# Mutating an antibody Fv against TdiR

The target is the transcriptional regulatory protein TdiR from Hyphomicrobiales, possibly just one domain of it. The site spans helices, a strand and adjoining loops, mixing hydrophobic side chains with charged ones.

Target sequence: MGDLRRTIAVVDDDASIRRSVGRLVNAYGFANIEYASAEAFLVRDPAVAIDCLVLDIDLGGISGIELQHRLKEAGVNLPVIFITALEDNRLRTEAEREGCIAYLRKPFAGSVLIAAIKKALGL

Starting antibody Fv: VH: EVQLVESGGGLVKPGGSLKLSCAASGFDLVKTQMSWVRQTPEKRLEWVATILILIDKTYYLDSVKGRFTLSRDNAKNTLYLQMSSLRSEDTAMYYCARRPLFGPPEESKWYWGQGTLVTVSA VL: DIVMTQSPSSLAMSVGQKVTMNCKSSQSLLNEAEKKNYLAWYQQKPGQSPKLLVYFASNRDSGVPDRFIGSGSGTDFTLTISSAQAEDLADYFCQQDATLKLTFGAGTKLELK

Predicted starting complex, target first:
Amino acid sequence: MGDLRRTIAVVDDDASIRRSVGRLVNAYGFANIEYASAEAFLVRDPAVAIDCLVLDIDLGGISGIELQHRLKEAGVNLPVIFITALEDNRLRTEAEREGCIAYLRKPFAGSVLIAAIKKALGL
Amino acid sequence: EVQLVESGGGLVKPGGSLKLSCAASGFDLVKTQMSWVRQTPEKRLEWVATILILIDKTYYLDSVKGRFTLSRDNAKNTLYLQMSSLRSEDTAMYYCARRPLFGPPEESKWYWGQGTLVTVSA
Amino acid sequence: DIVMTQSPSSLAMSVGQKVTMNCKSSQSLLNEAEKKNYLAWYQQKPGQSPKLLVYFASNRDSGVPDRFIGSGSGTDFTLTISSAQAEDLADYFCQQDATLKLTFGAGTKLELK
């Protein structure tokens, strides 16, 4: 596998979503790291390089869109794929304004997420 | 070079107030987890407060909640701990500590300042 | 809150002896996805701030002698000094940073005979 150790971080407060995405990305040869909150993601072991962030917009605290905004302002530039159960076209516009690889509504097809991840990684 | 310099400690009567400073150099506060940890005269280490500056989220030890407040001045790269309604059990050496959120793995560990002494007595 | 319990509270040793001290947490410190235990060990000598010895349970900090060995996983952790030296006389603390409310053990005081 030429992309062994490419790591996809999943930040979502829903454990079933984290598990489903984790299994999916593992099946396609990516490493997976799950975080249940923005805080858990931020205090993670930075020795584990993250190549792509799958980020829920509704985290129960700071929104995923606001988190991405603050990361960019701090000069932290990770490719981001937003996921959301929310049905609000204004969120799509905000997410795209922040510069994301993709914006996916839950439930989404696994193939769509994998395509977005491959795009984020330049594969 | 990474440096944390605490100041603002001193002798104060119960019920009094102090404002501690943690002046940081060699790194950007915004990309850190910053904490205050105190060491009592009995040598026990006790966490006091944490801020994740990037998302402006603060956490406090239950016994200091409502009495101590974190704040910061990003232009001065300085973290503050405003302490009020001080009690004798708040007597301790107060350390500022930081852990970077980003950067190389060998740099992602806790760094401590030298401490500033707070004594609360009648 | 995660409670950290250290044992023994004090330990007497002779130079050259193997020394072992323990730290137990009330909850697992293992991040299953990262396979890392969020546990650190500190050494503190009189008049000094705590000095990091070990992070992520088993990684020695830069400049820490090879005789300091951290081990353990989950809730049970050990700091071993394989051949203790006179300069190792200090207090030793464990710390968890698996949560944003850090907690510390009460310490182990290492005494020379």
């Amino acid at each position: 596998m030429g992309d062994l150790r490419r790591t996809i971080a999943v930040v979502d407060d829903d454990a079933s979503i984290r598990r489903s995405v984790g299994r999916l990305v593992n099946a396609y040869g990516f490493a997976n790291i799950e975080y249940a909150s923005a805080e858990a993601f931020l205090v993670r072991d930075p020795a584990v390089a993250i190549d792509c962030l799958v980020l829920d917009i509704d985290l129960g605290g700071i929104s995923g869109i606001e988190l991405q905004h603050r990361l960019k302002e701090a000069g932290v530039n990770l490719p981001v794929i937003f996921i959301t159960a929310l049905e609000d076209n204004r969120l799509r516009t905000e997410a795209e304004r922040e510069g994301c690889i993709a914006y996916l509504r839950k439930p989404f097809a696994g193939s769509v997420l994998i395509a977005a991840i491959k795009k984020a990684l330049g594969l | 070079e990474v440096q944390l310099v605490e100041s603002g400690g001193g002798l104060v009567k119960p019920g009094g107030s102090l404002k501690l400073s943690c002046a940081a150099s060699g790194f950007d506060l915004v990309k850190t987890q910053m904490s205050w940890v105190r060491q009592t005269p009995e040598k026990r280490l006790e966490w006091v407060a944490t801020i994740l500056i990037l998302i402006d989220k603060t956490y406090y030890l239950d016994s200091v909640k409502g009495r101590f407040t974190l704040s910061r001045d990003n232009a001065k790269n300085t973290l503050y701990l405003q302490m009020s309604s001080l009690r004798s059990e708040d007597t301790a050496m107060y350390y500022c500590a930081r852990r970077p959120l980003f950067g190389p793995p060998e740099e992602s560990k806790w760094y401590w300042g030298q401490g500033t002494l707070v004594t609360v007595s009648a | 809150d995660i409670v950290m319990t250290q044992s023994p509270s004090s330990l007497a040793m002779s130079v050259g002896q193997k020394v072992t001290m323990n730290c137990k947490s009330s909850q697992s410190l293992l991040n299953e996805a990262e396979k890392k235990n969020y546990l650190a060990w500190y050494q503190q000598k009189p008049g000094q701030s705590p000095k990091l010895l070990v992070y992520f349970a088993s990684n020695r900090d830069s400049g820490v002698p090879d005789r300091f060995i951290g081990s353990g996983s989950g809730t049970d952790f050990t700091l071993t000094i394989s051949s203790a030296q006179a300069e190792d006389l200090a207090d030793y603390f464990c710390q968890q940073d698996a949560t944003l409310k850090l907690t510390f053990g009460a310490g182990t005081k290492l005494e020379l005979k």

Binder residues carry H: (heavy chain) or L: (light chain), and target residues have no prefix. Numbering runs sequentially along each chain. The site includes the nonpolar L42, V43, P46, L71 and V76 and the charged E39, D45 and R70.

Every structure and binding outcome here is computed; none is measured.

## H:R99→Y and L:E34→D

Q: Do these mutations improve recognition of the target?

A: No, predicted recognition worsens greatly. In the starting design, H:R99 in CDR-H3 hydrogen-bonds to the V43 backbone, and L:E34 in CDR-L1 to Y35. The mutant has no reliable binding pose. Tyrosine lacks arginine's flexible reach and aspartate is shorter than glutamate, so either could be responsible.

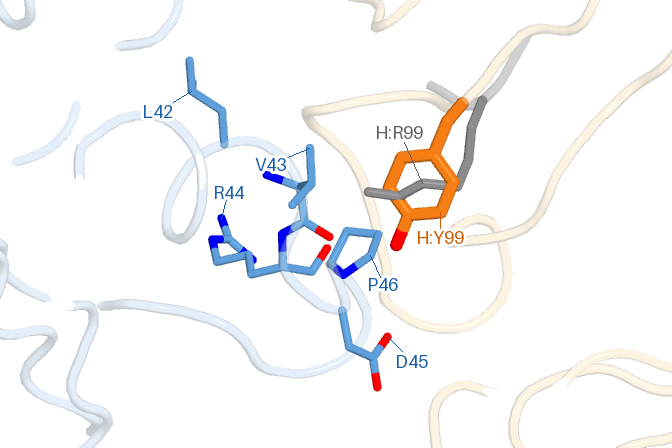
H:R99→Y near target residues L42 to P46, with the old side chain gray, the new one orange and the target blue. Each close-up shows one of several predicted models, with close polar atoms joined by dashes; the description keeps to bonds found in a majority of the models.

## H:D56→E and L:E34→Y

Q: Does this mutant weaken or strengthen association with the target?

A: It weakens the predicted association sharply. H:E56 in CDR-H2 only grazes R70, as the aspartate does. L:Y34 keeps the hydrogen bond to Y35 and adds packing against I33, R44, D45 and V48, while L:Y38 loses its bond to the D45 backbone. These contacts do not explain so large a drop.

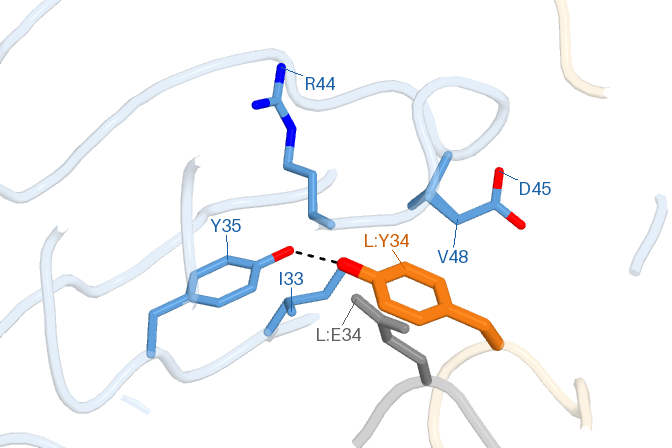
L:E34→Y with target I33, Y35, R44, D45 and V48.

## H:L54→Q and H:D56→E

Q: Is binding impaired by these mutations?

A: Yes, predicted binding is severely impaired. H:L54 in CDR-H2 nestles against L42, R70 and L71, whereas H:D56 merely brushes R70. The mutant cannot be placed with confidence. Polar glutamine probably suits this greasy patch poorly, though H:E56 may share the blame.

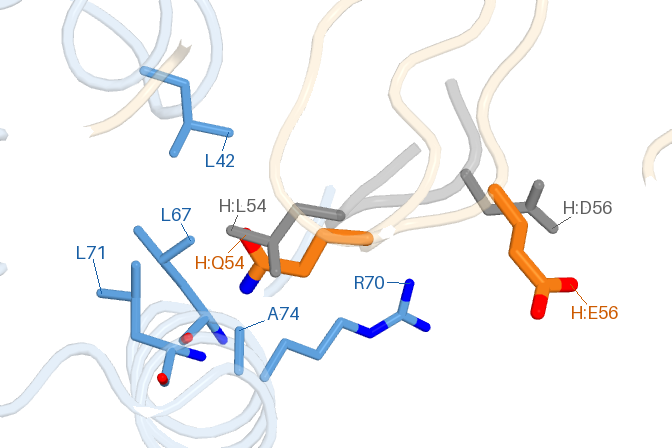
H:L54→Q and H:D56→E near target L42, R70 and L71.

## H:L52→I and H:R99→L

Q: Could you say whether this pair is favourable for binding?

A: It is predicted to be highly unfavourable. H:L52 in CDR-H2 rests on E39 and V43, and H:R99 bonds to the V43 backbone. No dependable pose emerges for the mutant. A leucine side chain cannot donate that hydrogen bond, and isoleucine's different branching may disturb the fit.

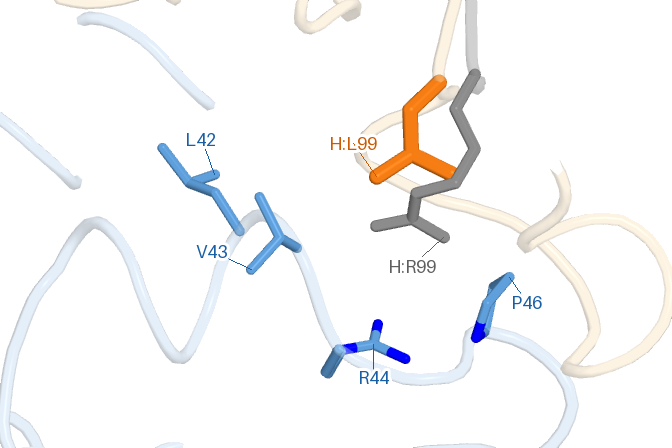
H:R99→L near target L42, V43, R44 and P46.

## H:V30→I and H:R99→Y

Q: Is this mutant a stronger binder?

A: No, it is predicted to be far weaker, and its pose is uncertain. H:V30 in CDR-H1 has no lasting target contact, so suspicion falls on losing the bond from H:R99 to V43, although that mutation is not tested alone.

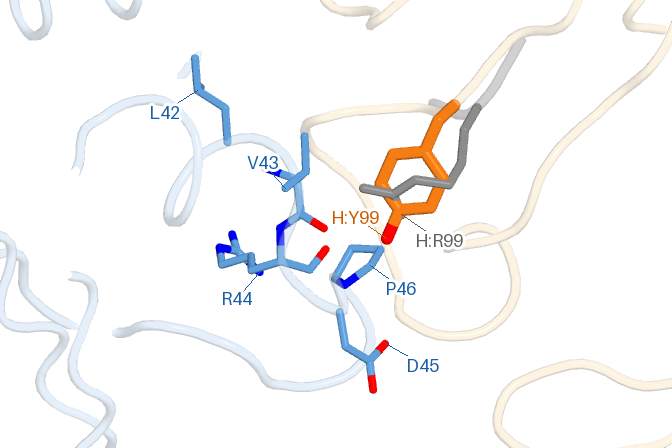
H:R99→Y beside target residues L42 to P46.

## H:L52→Y and L:K36→R

Q: Would swapping the best design so far for this mutant improve our hit?

A: No, it is a large predicted setback, with no settled pose. Tyrosine may be too bulky where H:L52 meets E39 and V43. L:K36 in CDR-L1 forms a salt bridge with D45, and arginine keeps the charge but could alter the geometry.

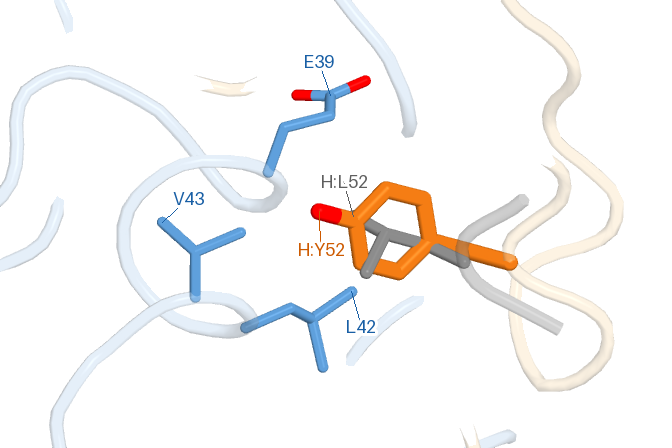
H:L52→Y with target E39, L42 and V43.

## H:L54→Y and H:G103→Y

Q: Do these two tyrosines confer improved recognition?

A: No, modelled recognition is much worse, and no trustworthy pose results. One ring may crowd the space H:L54 fills among L42, R70 and L71. The other replaces a CDR-H3 glycine that just skims P46, and its share is unknown.

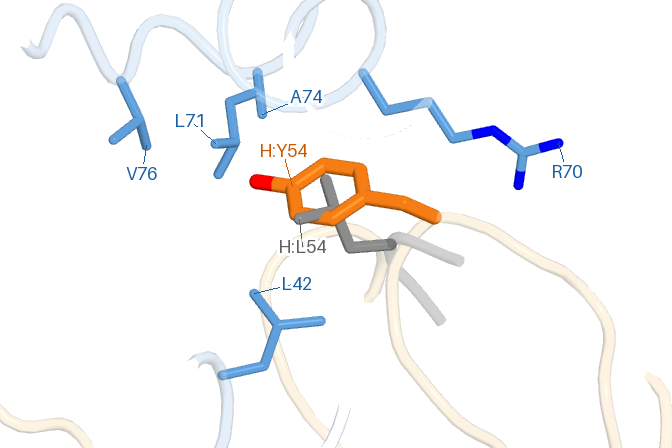
H:L54→Y near target L42, R70, L71, A74 and V76.

## H:Q33→M and L:D97→A

Q: Does this pair weaken or strengthen the association?

A: It strengthens the predicted association, and both mutations are carried forward into a new best design so far. H:Q33 in CDR-H1 hardly reaches V43, whereas methionine packs against it, plausibly a better match for a nonpolar valine. Position L:97 in CDR-L3 makes no steady contact before or after, but could act indirectly. The gain comes despite H:Y59 losing its hydrogen bond to E39.

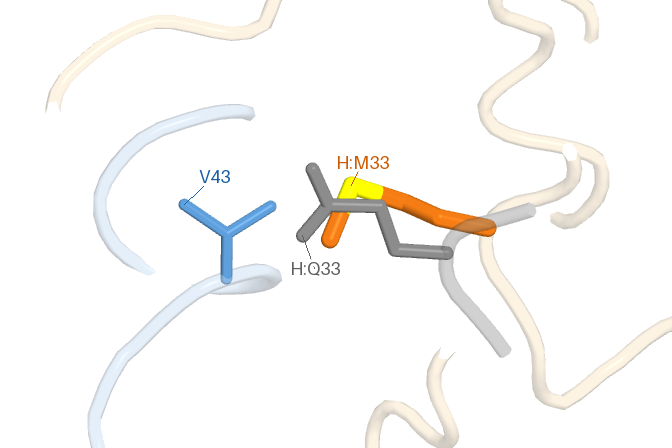
H:Q33→M beside target V43.

## H:G103→V and H:K109→L

Q: Is binding impaired by these CDR-H3 mutations?

A: Not at all; predicted binding is enhanced, and both join the best design so far. H:K109 has no stable contact, but leucine lies against P46. H:V103 only skims P46, like the glycine. Covering the nonpolar proline ring probably helps, though the two mutations are not separated.

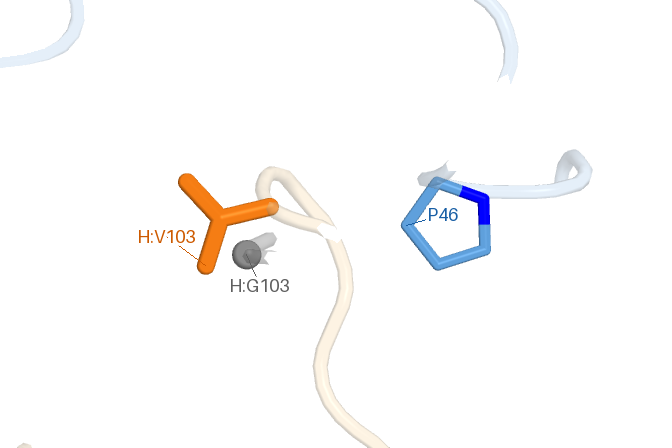
H:G103→V beside target P46.

## H:L54→H and L:E34→T

Q: Is this a favourable change for binding?

A: No, it is predicted to be very unfavourable, leaving the pose unresolved. Histidine brings a polar ring to where H:L54 meets L42 and L71. L:E34 by now leans on R44 and hydrogen-bonds to the D45 backbone, which the shorter threonine may not reach.

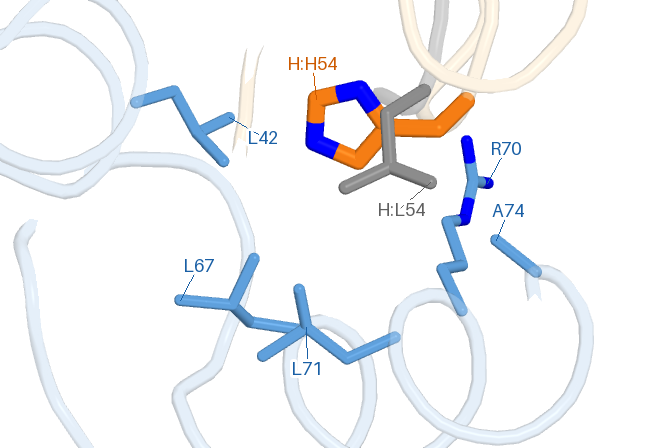
H:L54→H near target L42, L67, R70 and L71.

## H:L52→Q and H:D56→T

Q: Does this mutant bind more strongly?

A: No, it is expected to bind far more weakly, and it has no reliable pose. In the best design so far, H:L52 contacts E39, L42 and V43, and H:D56 forms a salt bridge with R70. Glutamine adds polarity to a largely hydrophobic contact and threonine removes the charge; both could matter.

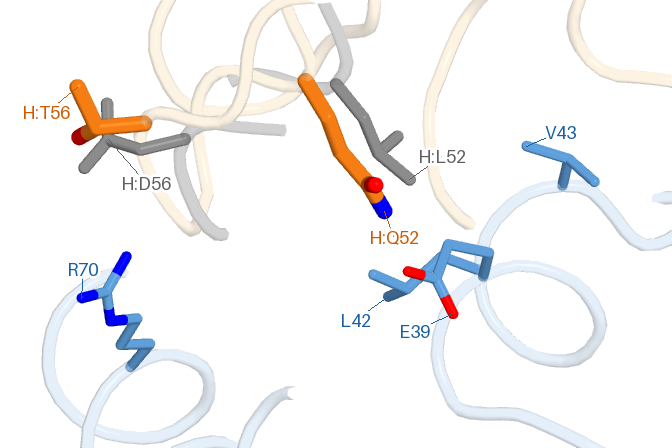
H:L52→Q and H:D56→T near target E39, L42, V43 and R70.

## H:Y59→I and H:L101→E

Q: Would adopting this mutant improve our hit?

A: No, the prediction is a major setback, without a convincing pose. H:L101 in CDR-H3 covers L42 and V43, where burying a carboxylate is probably costly. H:Y59 in CDR-H2 now scarcely meets E39, making it the less likely cause.

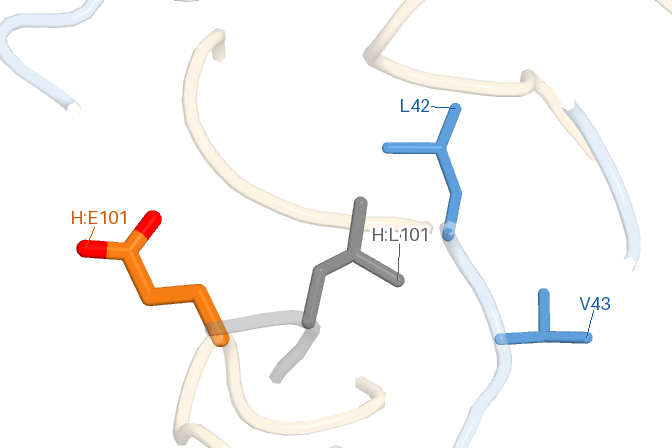
H:L101→E near target L42 and V43.

## H:F102→I and H:L109→Y

Q: Do these mutations confer better recognition?

A: No, predicted recognition worsens. H:F102 in CDR-H3 spans L42, L71 and V76, but the smaller isoleucine reaches only V76. Tyrosine at H:109 merely grazes P46, where leucine packs. H:K31 also loses a hydrogen bond to the A74 backbone, H:M33 its packing with V43, and H:L52 its packing with L42, suggesting a generally looser fit.

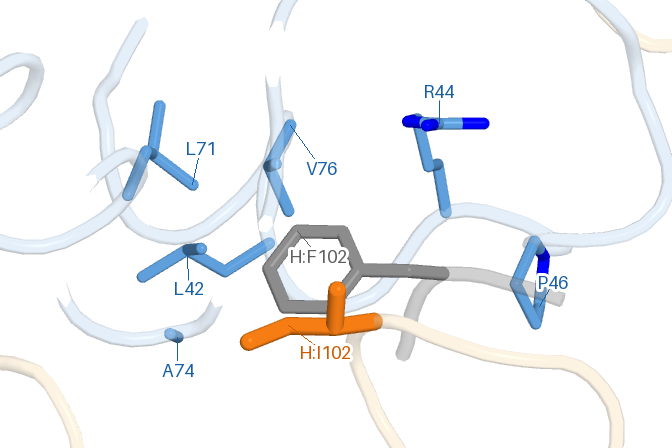
H:F102→I with target L42, L71 and V76.

## H:L54→I and H:V103→G

Q: Does this mutant weaken or strengthen the association?

A: Neither; predicted binding is about the same, so the best design so far stays. Isoleucine keeps leucine's packing with L42, R70 and L71 and its backbone hydrogen bond to R70, and adds A74. H:G103 trades valine's faint touch on P46 for a backbone-to-backbone hydrogen bond, while H:L52 loses contact with L42. Position H:54 seems to accept another aliphatic residue of similar size.

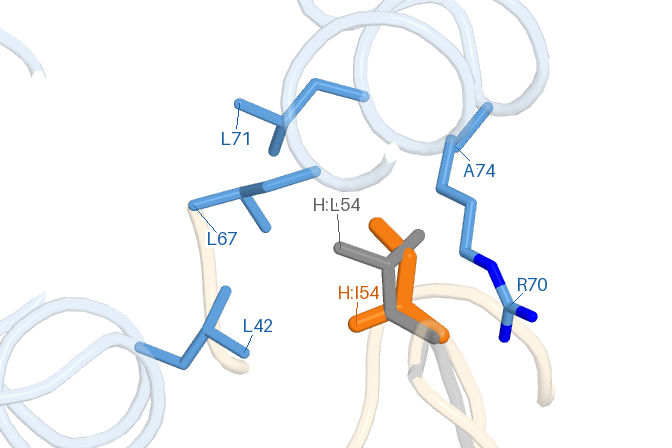
H:L54→I with target L42, R70, L71 and A74.

## H:I55→E and H:Y59→H

Q: Is binding impaired by this pair?

A: Yes, modelled binding is badly impaired, and the mutant's placement is uncertain. H:I55 in CDR-H2 sits against E39, L42 and I62, so glutamate would probably face both a like charge and a hydrophobic surface. H:Y59 has only a marginal contact with E39 to lose.

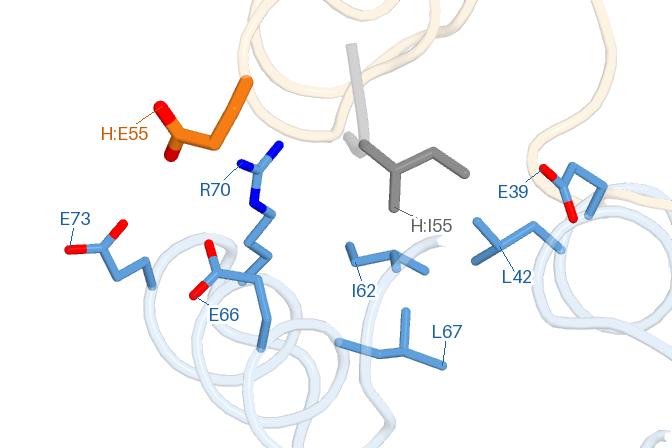
H:I55→E near target E39, L42, I62 and R70.

## H:K57→N and H:R99→F

Q: Could you say whether these mutations favour binding?

A: They are predicted to be strongly unfavourable. H:K57 in CDR-H2 forms a salt bridge with E39, and H:R99 now hydrogen-bonds to the backbones of V43 and R44. Neither replacement holds a steady target contact, suggesting that one or both long, positive side chains help anchor the binder.

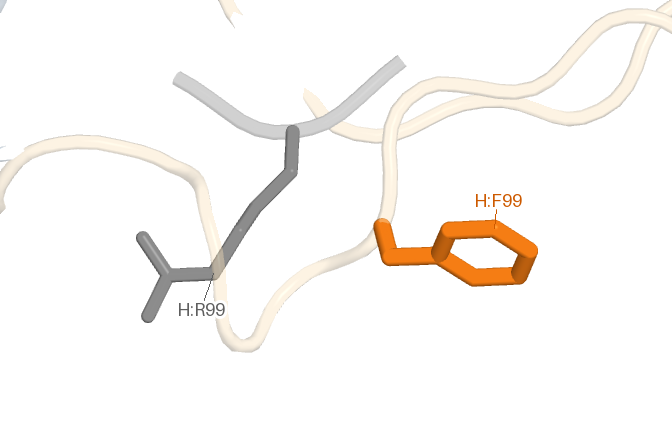
Close-up of H:R99→F.

## The resulting design

The overall best carries H:Q33→M, H:G103→V, H:K109→L and L:D97→A. It is predicted to bind far better than the start, and its interface is modelled with confidence.

Final sequence: VH: EVQLVESGGGLVKPGGSLKLSCAASGFDLVKTMMSWVRQTPEKRLEWVATILILIDKTYYLDSVKGRFTLSRDNAKNTLYLQMSSLRSEDTAMYYCARRPLFVPPEESLWYWGQGTLVTVSA VL: DIVMTQSPSSLAMSVGQKVTMNCKSSQSLLNEAEKKNYLAWYQQKPGQSPKLLVYFASNRDSGVPDRFIGSGSGTDFTLTISSAQAEDLADYFCQQAATLKLTFGAGTKLELK

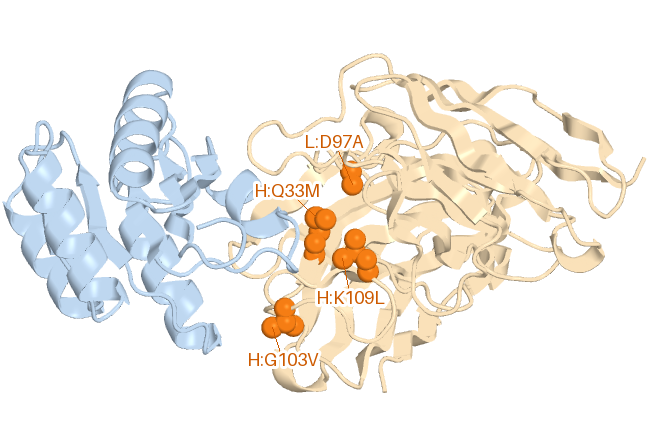
The final complex, with the target pale blue, the binder pale orange and side chains that differ from the start as orange spheres.

## What this target wants from a binder

Every mutant changes two positions, so preferences at single positions are inferences.

The predictions favour hydrophobic cover over L42, V43, I62, L71 and V76. That means leucine at H:52 and H:101, leucine or isoleucine at H:54, isoleucine at H:55 and phenylalanine at H:102. Both improvements extend the nonpolar contact, with H:M33 on V43 and H:L109 on P46.

Around this core, they favour keeping H:R99 to bond with the V43 and R44 backbones, and L:E34 beside R44 and D45. Opposite charges pair H:K57 with E39, H:D56 with R70 and L:K36 with D45.

They argue against polar or charged residues in the hydrophobic core, aromatic rings at H:52 or H:54, and aliphatic or aromatic replacements for H:R99. Even conservative swaps such as H:L52→I and H:D56→E deserve caution, since they appear only in mutants predicted to bind far worse.